Student: The target is the transcriptional regulatory protein OmpR from Pseudosulfitobacter, possibly just one domain of it. Its sequence is: MMTVPTQILLVEDDPAVRSLIVKFLTQGGADVHEADSPDQARKVLAERTDIDLAILDFWLGNDNAVGLMDDLHSDLKGIPIIIISGGNPATDLETTQAIADISGAVAFVQKPFLRAELLSAVAAALR

The starting design is a 71-residue minibinder: SPERLAREFEEALRRFSREGTLRALDRLVGLFIELAREHRERGAYSDELFDRLNDAFIAVIKAGYERRRAQ

This is the structural model for those sequences.
């Protein structure tokens, strides 16, 4: 029903990419809680117990998402995690995807992506 | 130093291979990012050494992935 929108945590440090993803998700009816870093994401999680789904860019500046994924696994049992990534100069996309899978991601979305690809991954993760 | 970073990275490879925990993975990946940056930006390692460390990283990640899928 329409009484409580899906609550999505989005962690993406590129403001243009973050804004685009927020637009896609809000057009789909979700409430999006934005963070530009793992530390900001942890502040959101400290204040909310109702996150249904997390969408994380894997490479966040000079950092990565593995530690945050570990925190989510520990603190928010059962919340699905979707990883988005365009790769990193040091690590190819296949290896990045393997790390995300080991870390418990339920889906991996390669950048650049179509709106339909992102929304399909979200729908699948929420089932 | 480059030498210390390489030693810490090699220890992190062994630790993740042994333990398989997310904490060990987080440290391993973080050290690899730093090691790769030092190589790319400063030429901190010979190409031969960096290729060996990179190959070891990929192999350890692949083994971890395969182990997870077997469960």
């Amino acid at each position: 029903m329409m009484t409580v929108p899906t609550q999505i945590l989005l962690v993406e440090d590129d403001p243009a990419v973050r804004s685009l993803i927020v637009k896609f998700l809000t057009q789909g009816g979700a409430d999006v809680h934005e963070a530009d870093s793992p530390d900001q994401a942890r502040k959101v999680l400290a204040e909310r117990t109702d996150i249904d789904l997390a969408i994380l860019d894997f490479w966040l500046g000079n950092d990565n998402a593995v530690g945050l994924m570990d925190d989510l696994h520990s603190d928010l049992k059962g919340i699905p995690i979707i990883i988005i990534s365009g790769g990193n100069p040091a690590t190819d996309l296949e290896t990045t995807q393997a790390i995300a899978d080991i870390s418990g991601a339920v889906a991996f979305v390669q950048k650049p992506f179509l709106r339909a690809e992102l929304l399909s991954a979200v729908a699948a993760a929420l089932r | 130093s480059p030498e210390r970073l390489a030693r810490e990275f090699e220890e992190a490879l062994r630790r993740f291979s042994r333990e398989g925990t997310l904490r060990a993975l987080d440290r391993l990946v973080g050290l690899f990012i730093e090691l790769a940056r030092e190589h790319r930006e400063r030429g901190a390692y010979s190409d031969e050494l960096f290729d060996r460390l990179n190959d070891a990283f990929i192999a350890v990640i692949k083994a971890g992935y395969e182990r997870r899928r077997a469960q």

Where does it sit?

Tutor: Its second and third helices lie against a largely helical site, which includes the target's nonpolar V66, I99 and I102, acidic D70 and D101, and loop residues W59 and A90. Every structure here, and every gain, loss or lack of change, is computed rather than measured.

Student: Take the start as the working design, replaced only when a mutant improves on it. Does F to R at binder position 16 gain binding?

Tutor: No, it loses a great deal of predicted binding. F16 only grazes the target's I102, yet with arginine the binder has no reliable placement. The ring may support the binder's own fold.

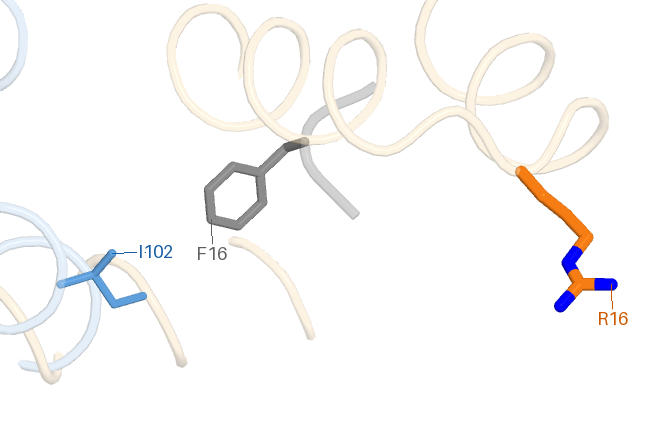
F to R at position 16, overlaid on the earlier pose, with the old side chain gray, the new one orange and target I102 blue. Here and below, any dashes link polar atoms that lie close in one sampled model; only those that persist from model to model count as bonds in the text.

Student: Imagine changing only R to V at position 40. How would affinity compare?

Tutor: Predicted affinity is lower. R40 brushes the target's P89, while valine makes no lasting contact. Binder R68 also loses its salt bridge to target D101, which may contribute.

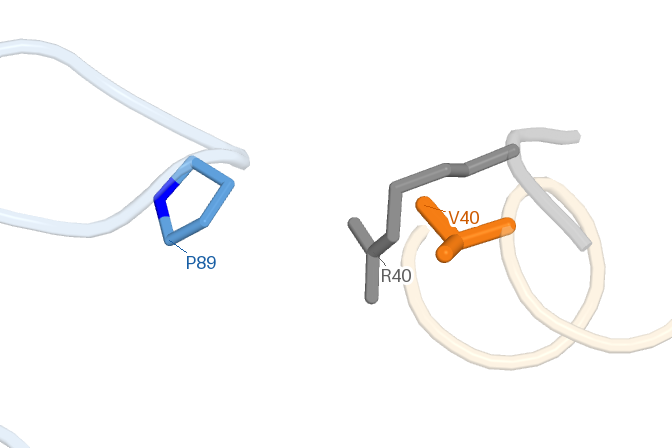
R to V at position 40, near target P89.

Student: Rate R to K at position 68: helps, hurts, or neutral?

Tutor: It is predicted to help, and K68 joins the working design. Both side chains rest against target D101 and I102 and hydrogen-bond to the D101 backbone. Lysine gives up the salt bridge but adds a bond to the I102 backbone, so its shorter reach may suit this helix end.

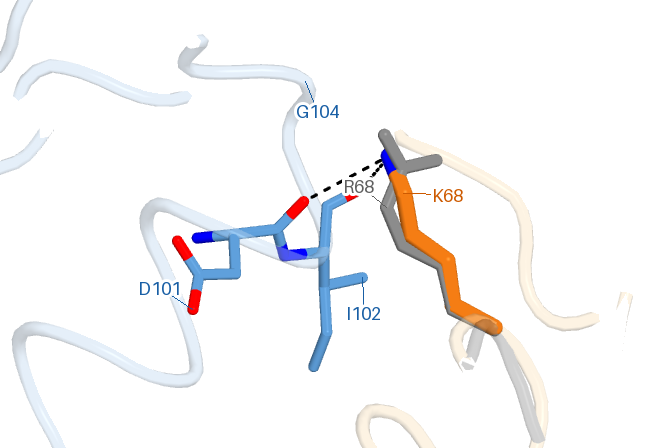
R to K at position 68, with target D101, I102 and G104.

Student: Is L to Q at position 22 a gain-of-binding mutation?

Tutor: No, computed binding falls sharply. L22 lies against target D70 and S103, and the mutant has no dependable pose. Although those partners are polar, the spot seems to need leucine's nonpolar bulk.

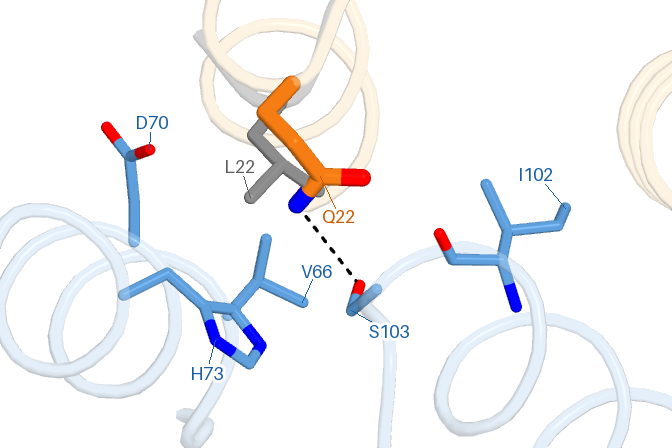
L to Q at position 22, with target V66, D70, H73, I102 and S103.

Student: How would affinity compare with F to G at position 32?

Tutor: It is predicted to be far lower. F32 covers target A90, and with glycine no convincing complex emerges. Removing the ring probably costs packing, and glycine also tends to loosen helices.

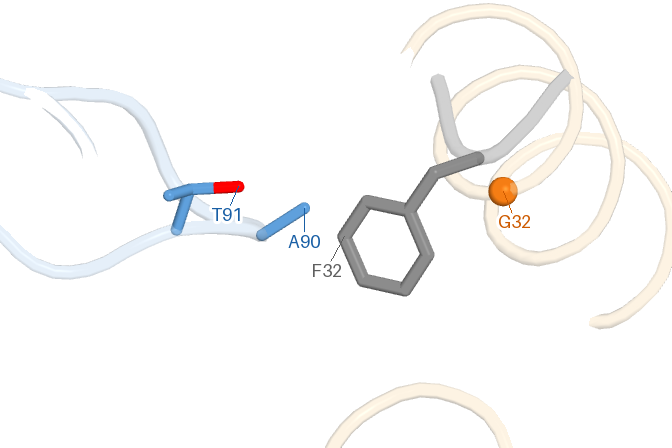
F to G at position 32, overlaid on the earlier pose beside target A90 and T91.

Student: Does F to D at position 57 help, hurt, or do neither?

Tutor: It hurts badly in the prediction. F57 meets target I99, whereas the mutant cannot be placed with confidence. Burying a charge against that nonpolar side chain is likely costly.

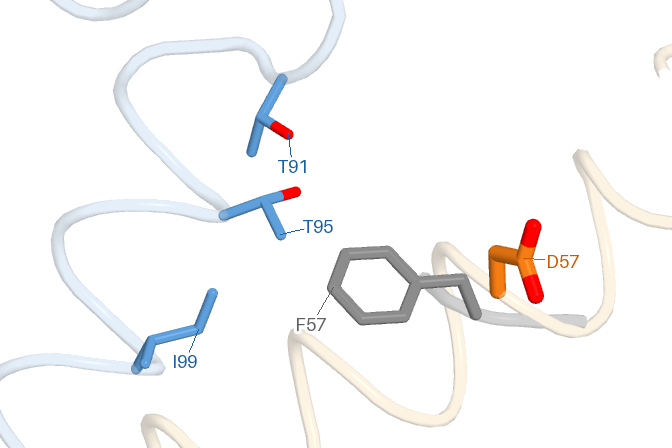
F to D at position 57, overlaid on the earlier pose beside target T91, T95 and I99.

Student: Should Y to L at position 65 count as gaining binding?

Tutor: Yes, the predicted gain is large, and L65 is kept. Tyrosine touches target A98, D101 and I102; leucine keeps just the nonpolar A98 and I102. Binder R69 now forms a salt bridge with D101, while K68 loses its bond to that backbone. Binder D26 also meets target G67 and nears D63. The smaller side chain may let the helices seat better.

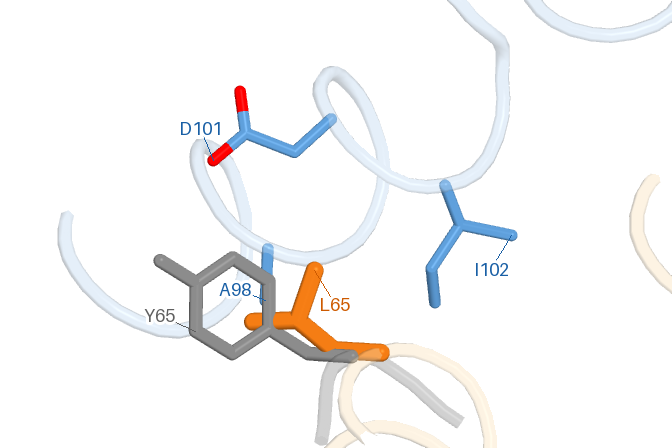
Y to L at position 65, with target A98, D101 and I102.

Student: Suppose the only difference from this working design is D to I at position 26. What happens to affinity?

Tutor: It is expected to be much lower. D26 touches target V66 and G67, close to the like-charged D63. Isoleucine removes that charge and adds contact with target D70, but among other shifts, binder L25 loses target I99. The contacts don't clearly explain so large a drop.

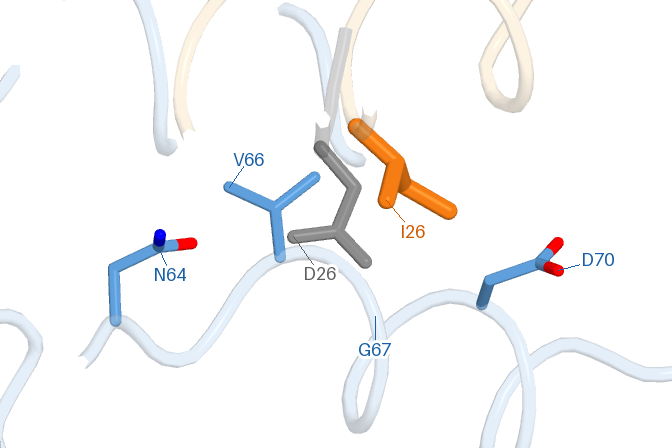
D to I at position 26, with target N64, V66, G67 and D70.

Student: How do you rate L to N at position 25?

Tutor: It hurts predicted binding severely. L25 nestles among target V66, I99 and I102, and asparagine leaves no trustworthy pose. A small polar amide is presumably a poor match for that greasy patch.

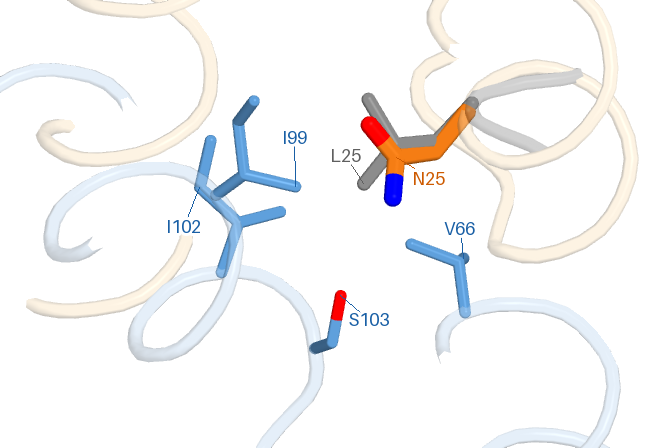
L to N at position 25, overlaid on the earlier pose beside target V66, I99, I102 and S103.

Student: Does D to Q at position 26 gain binding?

Tutor: No, modelled binding drops steeply. Glutamine keeps the contacts with target V66 and G67, and binder K68 regains its bond to the target's D101 backbone, as it does with isoleucine here. Why aspartate beats both remains unclear.

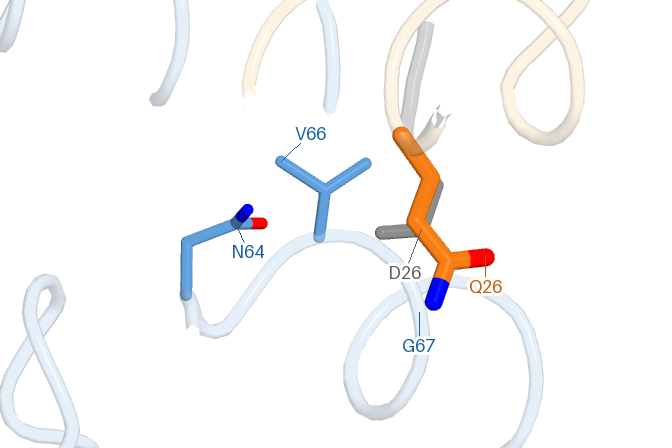
D to Q at position 26, with target N64, V66 and G67.

Student: Imagine R to S at position 37. How would affinity compare?

Tutor: Predicted affinity is roughly unchanged, so R37 stays. Its hydrogen bond to target N62 disappears and serine finds no steady partner, suggesting that bond is worth little.

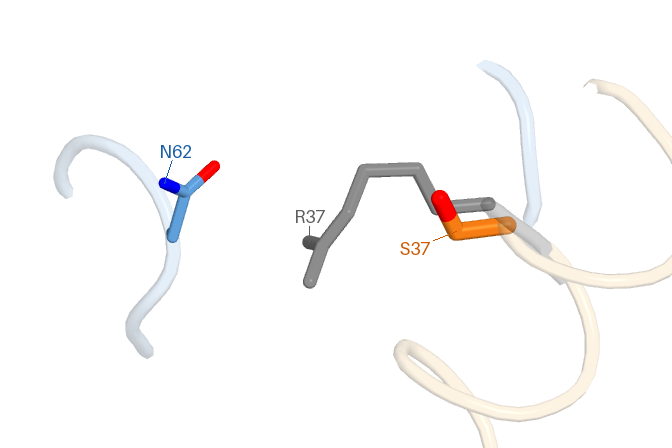
R to S at position 37, near target N62.

Student: Rate A to Y at position 36.

Tutor: Neutral, as computed, so A36 stays. Tyrosine keeps alanine's contact with target A90 and reaches P89. However, binder F57 loses target I99 and binder R69 loses its salt bridge, which may offset the added packing.

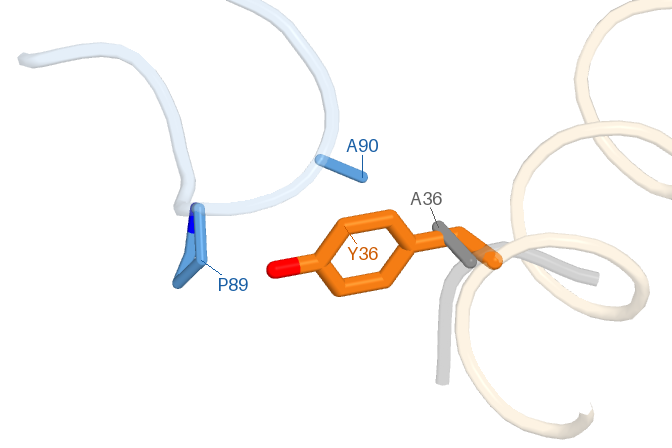
A to Y at position 36, with target P89 and A90.

Student: Is F to H at position 32 a gain-of-binding mutation?

Tutor: Yes, it gains predicted binding, and H32 enters the working design. Both rings rest on target A90, and binder K68 picks up packing against target D101. Given the glycine result, a ring seems useful here, and a smaller, more polar one may suit the loop better.

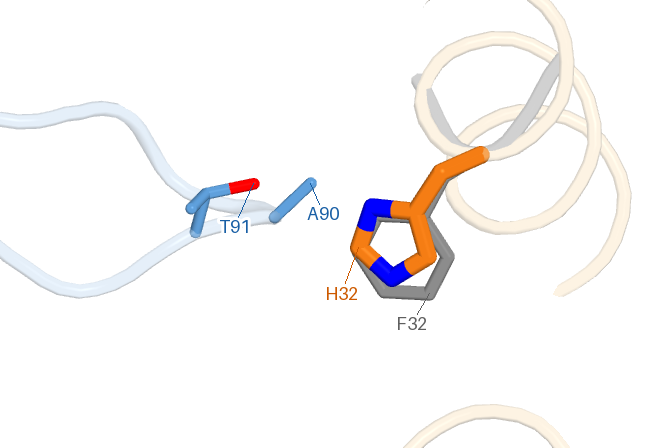
F to H at position 32, with target A90 and T91.

Student: Where would affinity stand with F to K at position 57?

Tutor: Far below the working design, by prediction. Phenylalanine's contact with target I99 gives way to an uncertain pose. Charges of both signs now fail here, which points to a need for nonpolar packing.

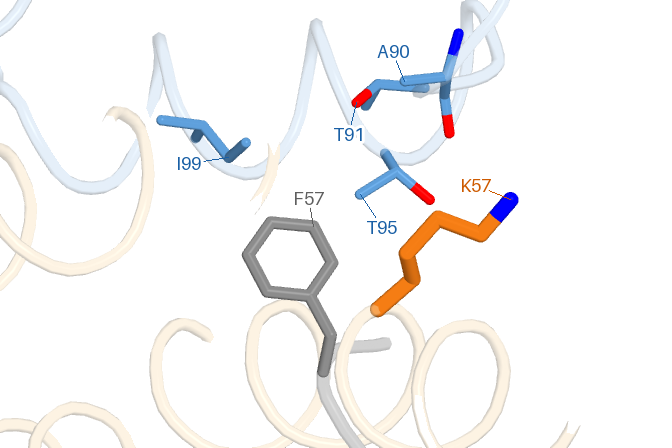
F to K at position 57, overlaid on the earlier pose beside target A90, T91, T95 and I99.

Student: L to E at position 25: helps, hurts, or neutral?

Tutor: It is predicted to hurt greatly, with no reliable bound arrangement. Taking leucine's place among target V66, I99 and I102 would probably strip water from glutamate's charge without offering it a partner.

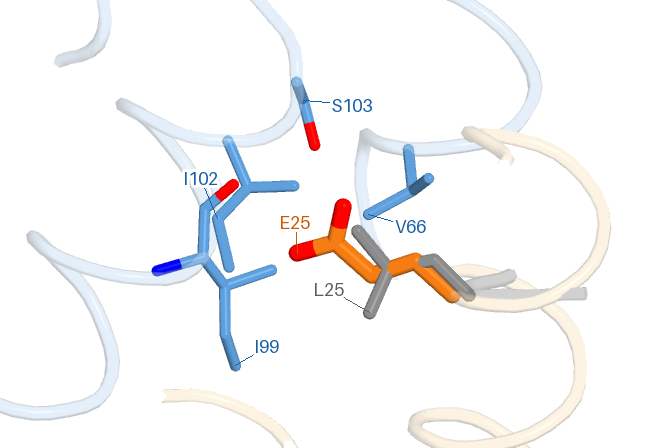
L to E at position 25, overlaid on the earlier pose beside target V66, I99, I102 and S103.

Student: Does R to H at position 37 gain binding?

Tutor: No, the computed effect is neutral, and R37 remains. In this working design arginine only skims target N62, and histidine holds no stable contact. As with serine, little seems to depend on it.

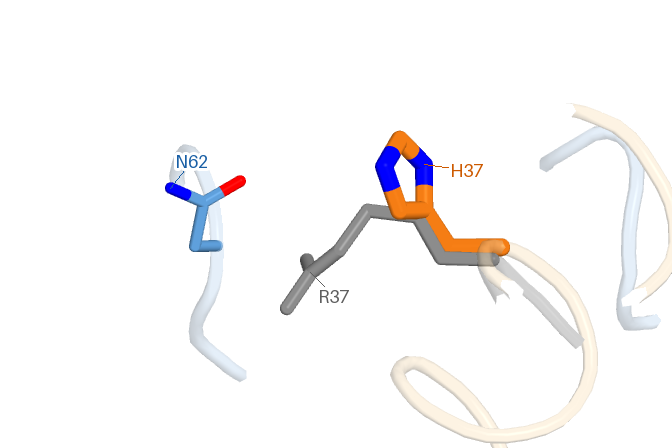
R to H at position 37, near target N62.

Student: Picture a mutant with only N to F at position 54. How does its affinity compare?

Tutor: It is predicted to be comparable, so N54 stays. Either residue just grazes target A90. Binder H32 trades packing on A90 for a backbone hydrogen bond, and binder I58 meets target T95 as binder I61 leaves T95 and A98. These shifts may cancel.

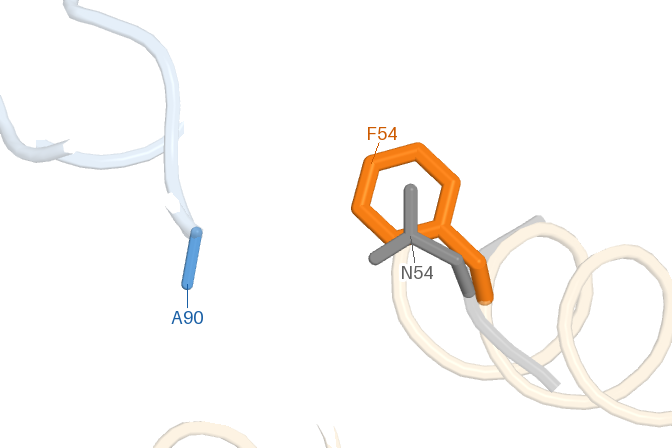
N to F at position 54, near target A90.

Student: How do you rate L to P at position 25?

Tutor: It hurts heavily in the prediction. Of leucine's target partners V66, I99 and I102, proline keeps only I102. The binder shifts, and despite new contacts elsewhere, its L22 leaves target D70 and S103. Proline likely distorts the helix as well as covering less of the patch.

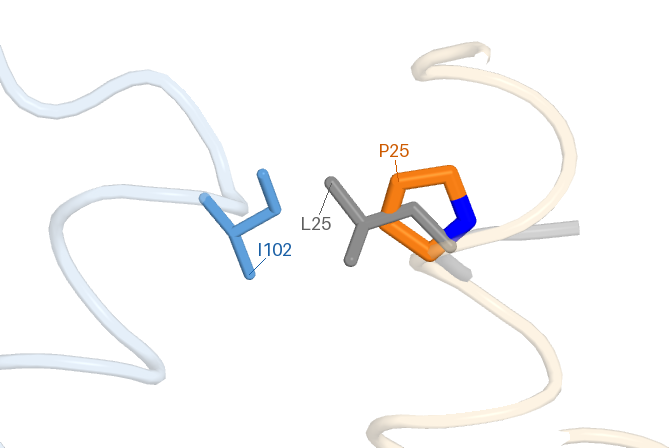
L to P at position 25, with the old binder overlaid on the new pose beside target I102.

Student: Which design is best overall?

Tutor: The one combining R to K at position 68, Y to L at position 65 and F to H at position 32. It is predicted to bind far better than the start, with a confidently modelled interface: SPERLAREFEEALRRFSREGTLRALDRLVGLHIELAREHRERGAYSDELFDRLNDAFIAVIKAGLERKRAQ

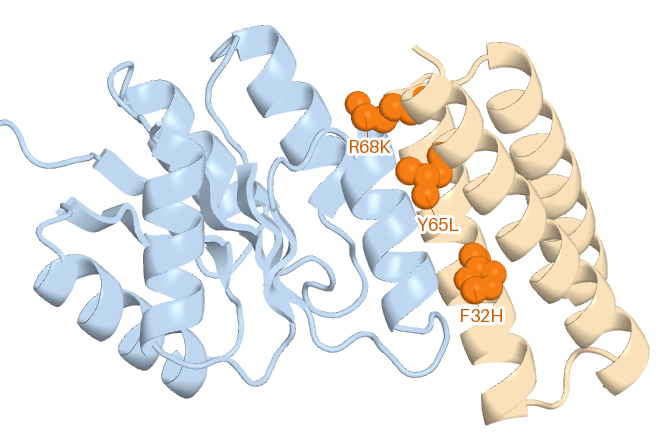
The whole final complex, with the target pale blue, the binder pale orange and side chains that differ from the start as orange spheres.

Student: So what does this target want from a binder?

Tutor: The predictions favor nonpolar cover for target V66, A98, I99 and I102, supplied by binder L25, F57 and L65, with F16 and L22 alongside. Binder V29, I33 and I61 also pack at the interface, though no mutant tests them.

Around that core, they favor histidine at position 32 against the target's A90 loop, lysine at 68 beside target D101 and I102, and, for unclear reasons, aspartate at 26. Binder R69 adds a salt bridge to D101. Positions 36, 37 and 54 accept the mutations tried without benefit.

They disfavor valine in place of R40, glycine at 32, proline at 25 and, as a recurring pattern, charged or polar replacements at 16, 22, 25 and 57.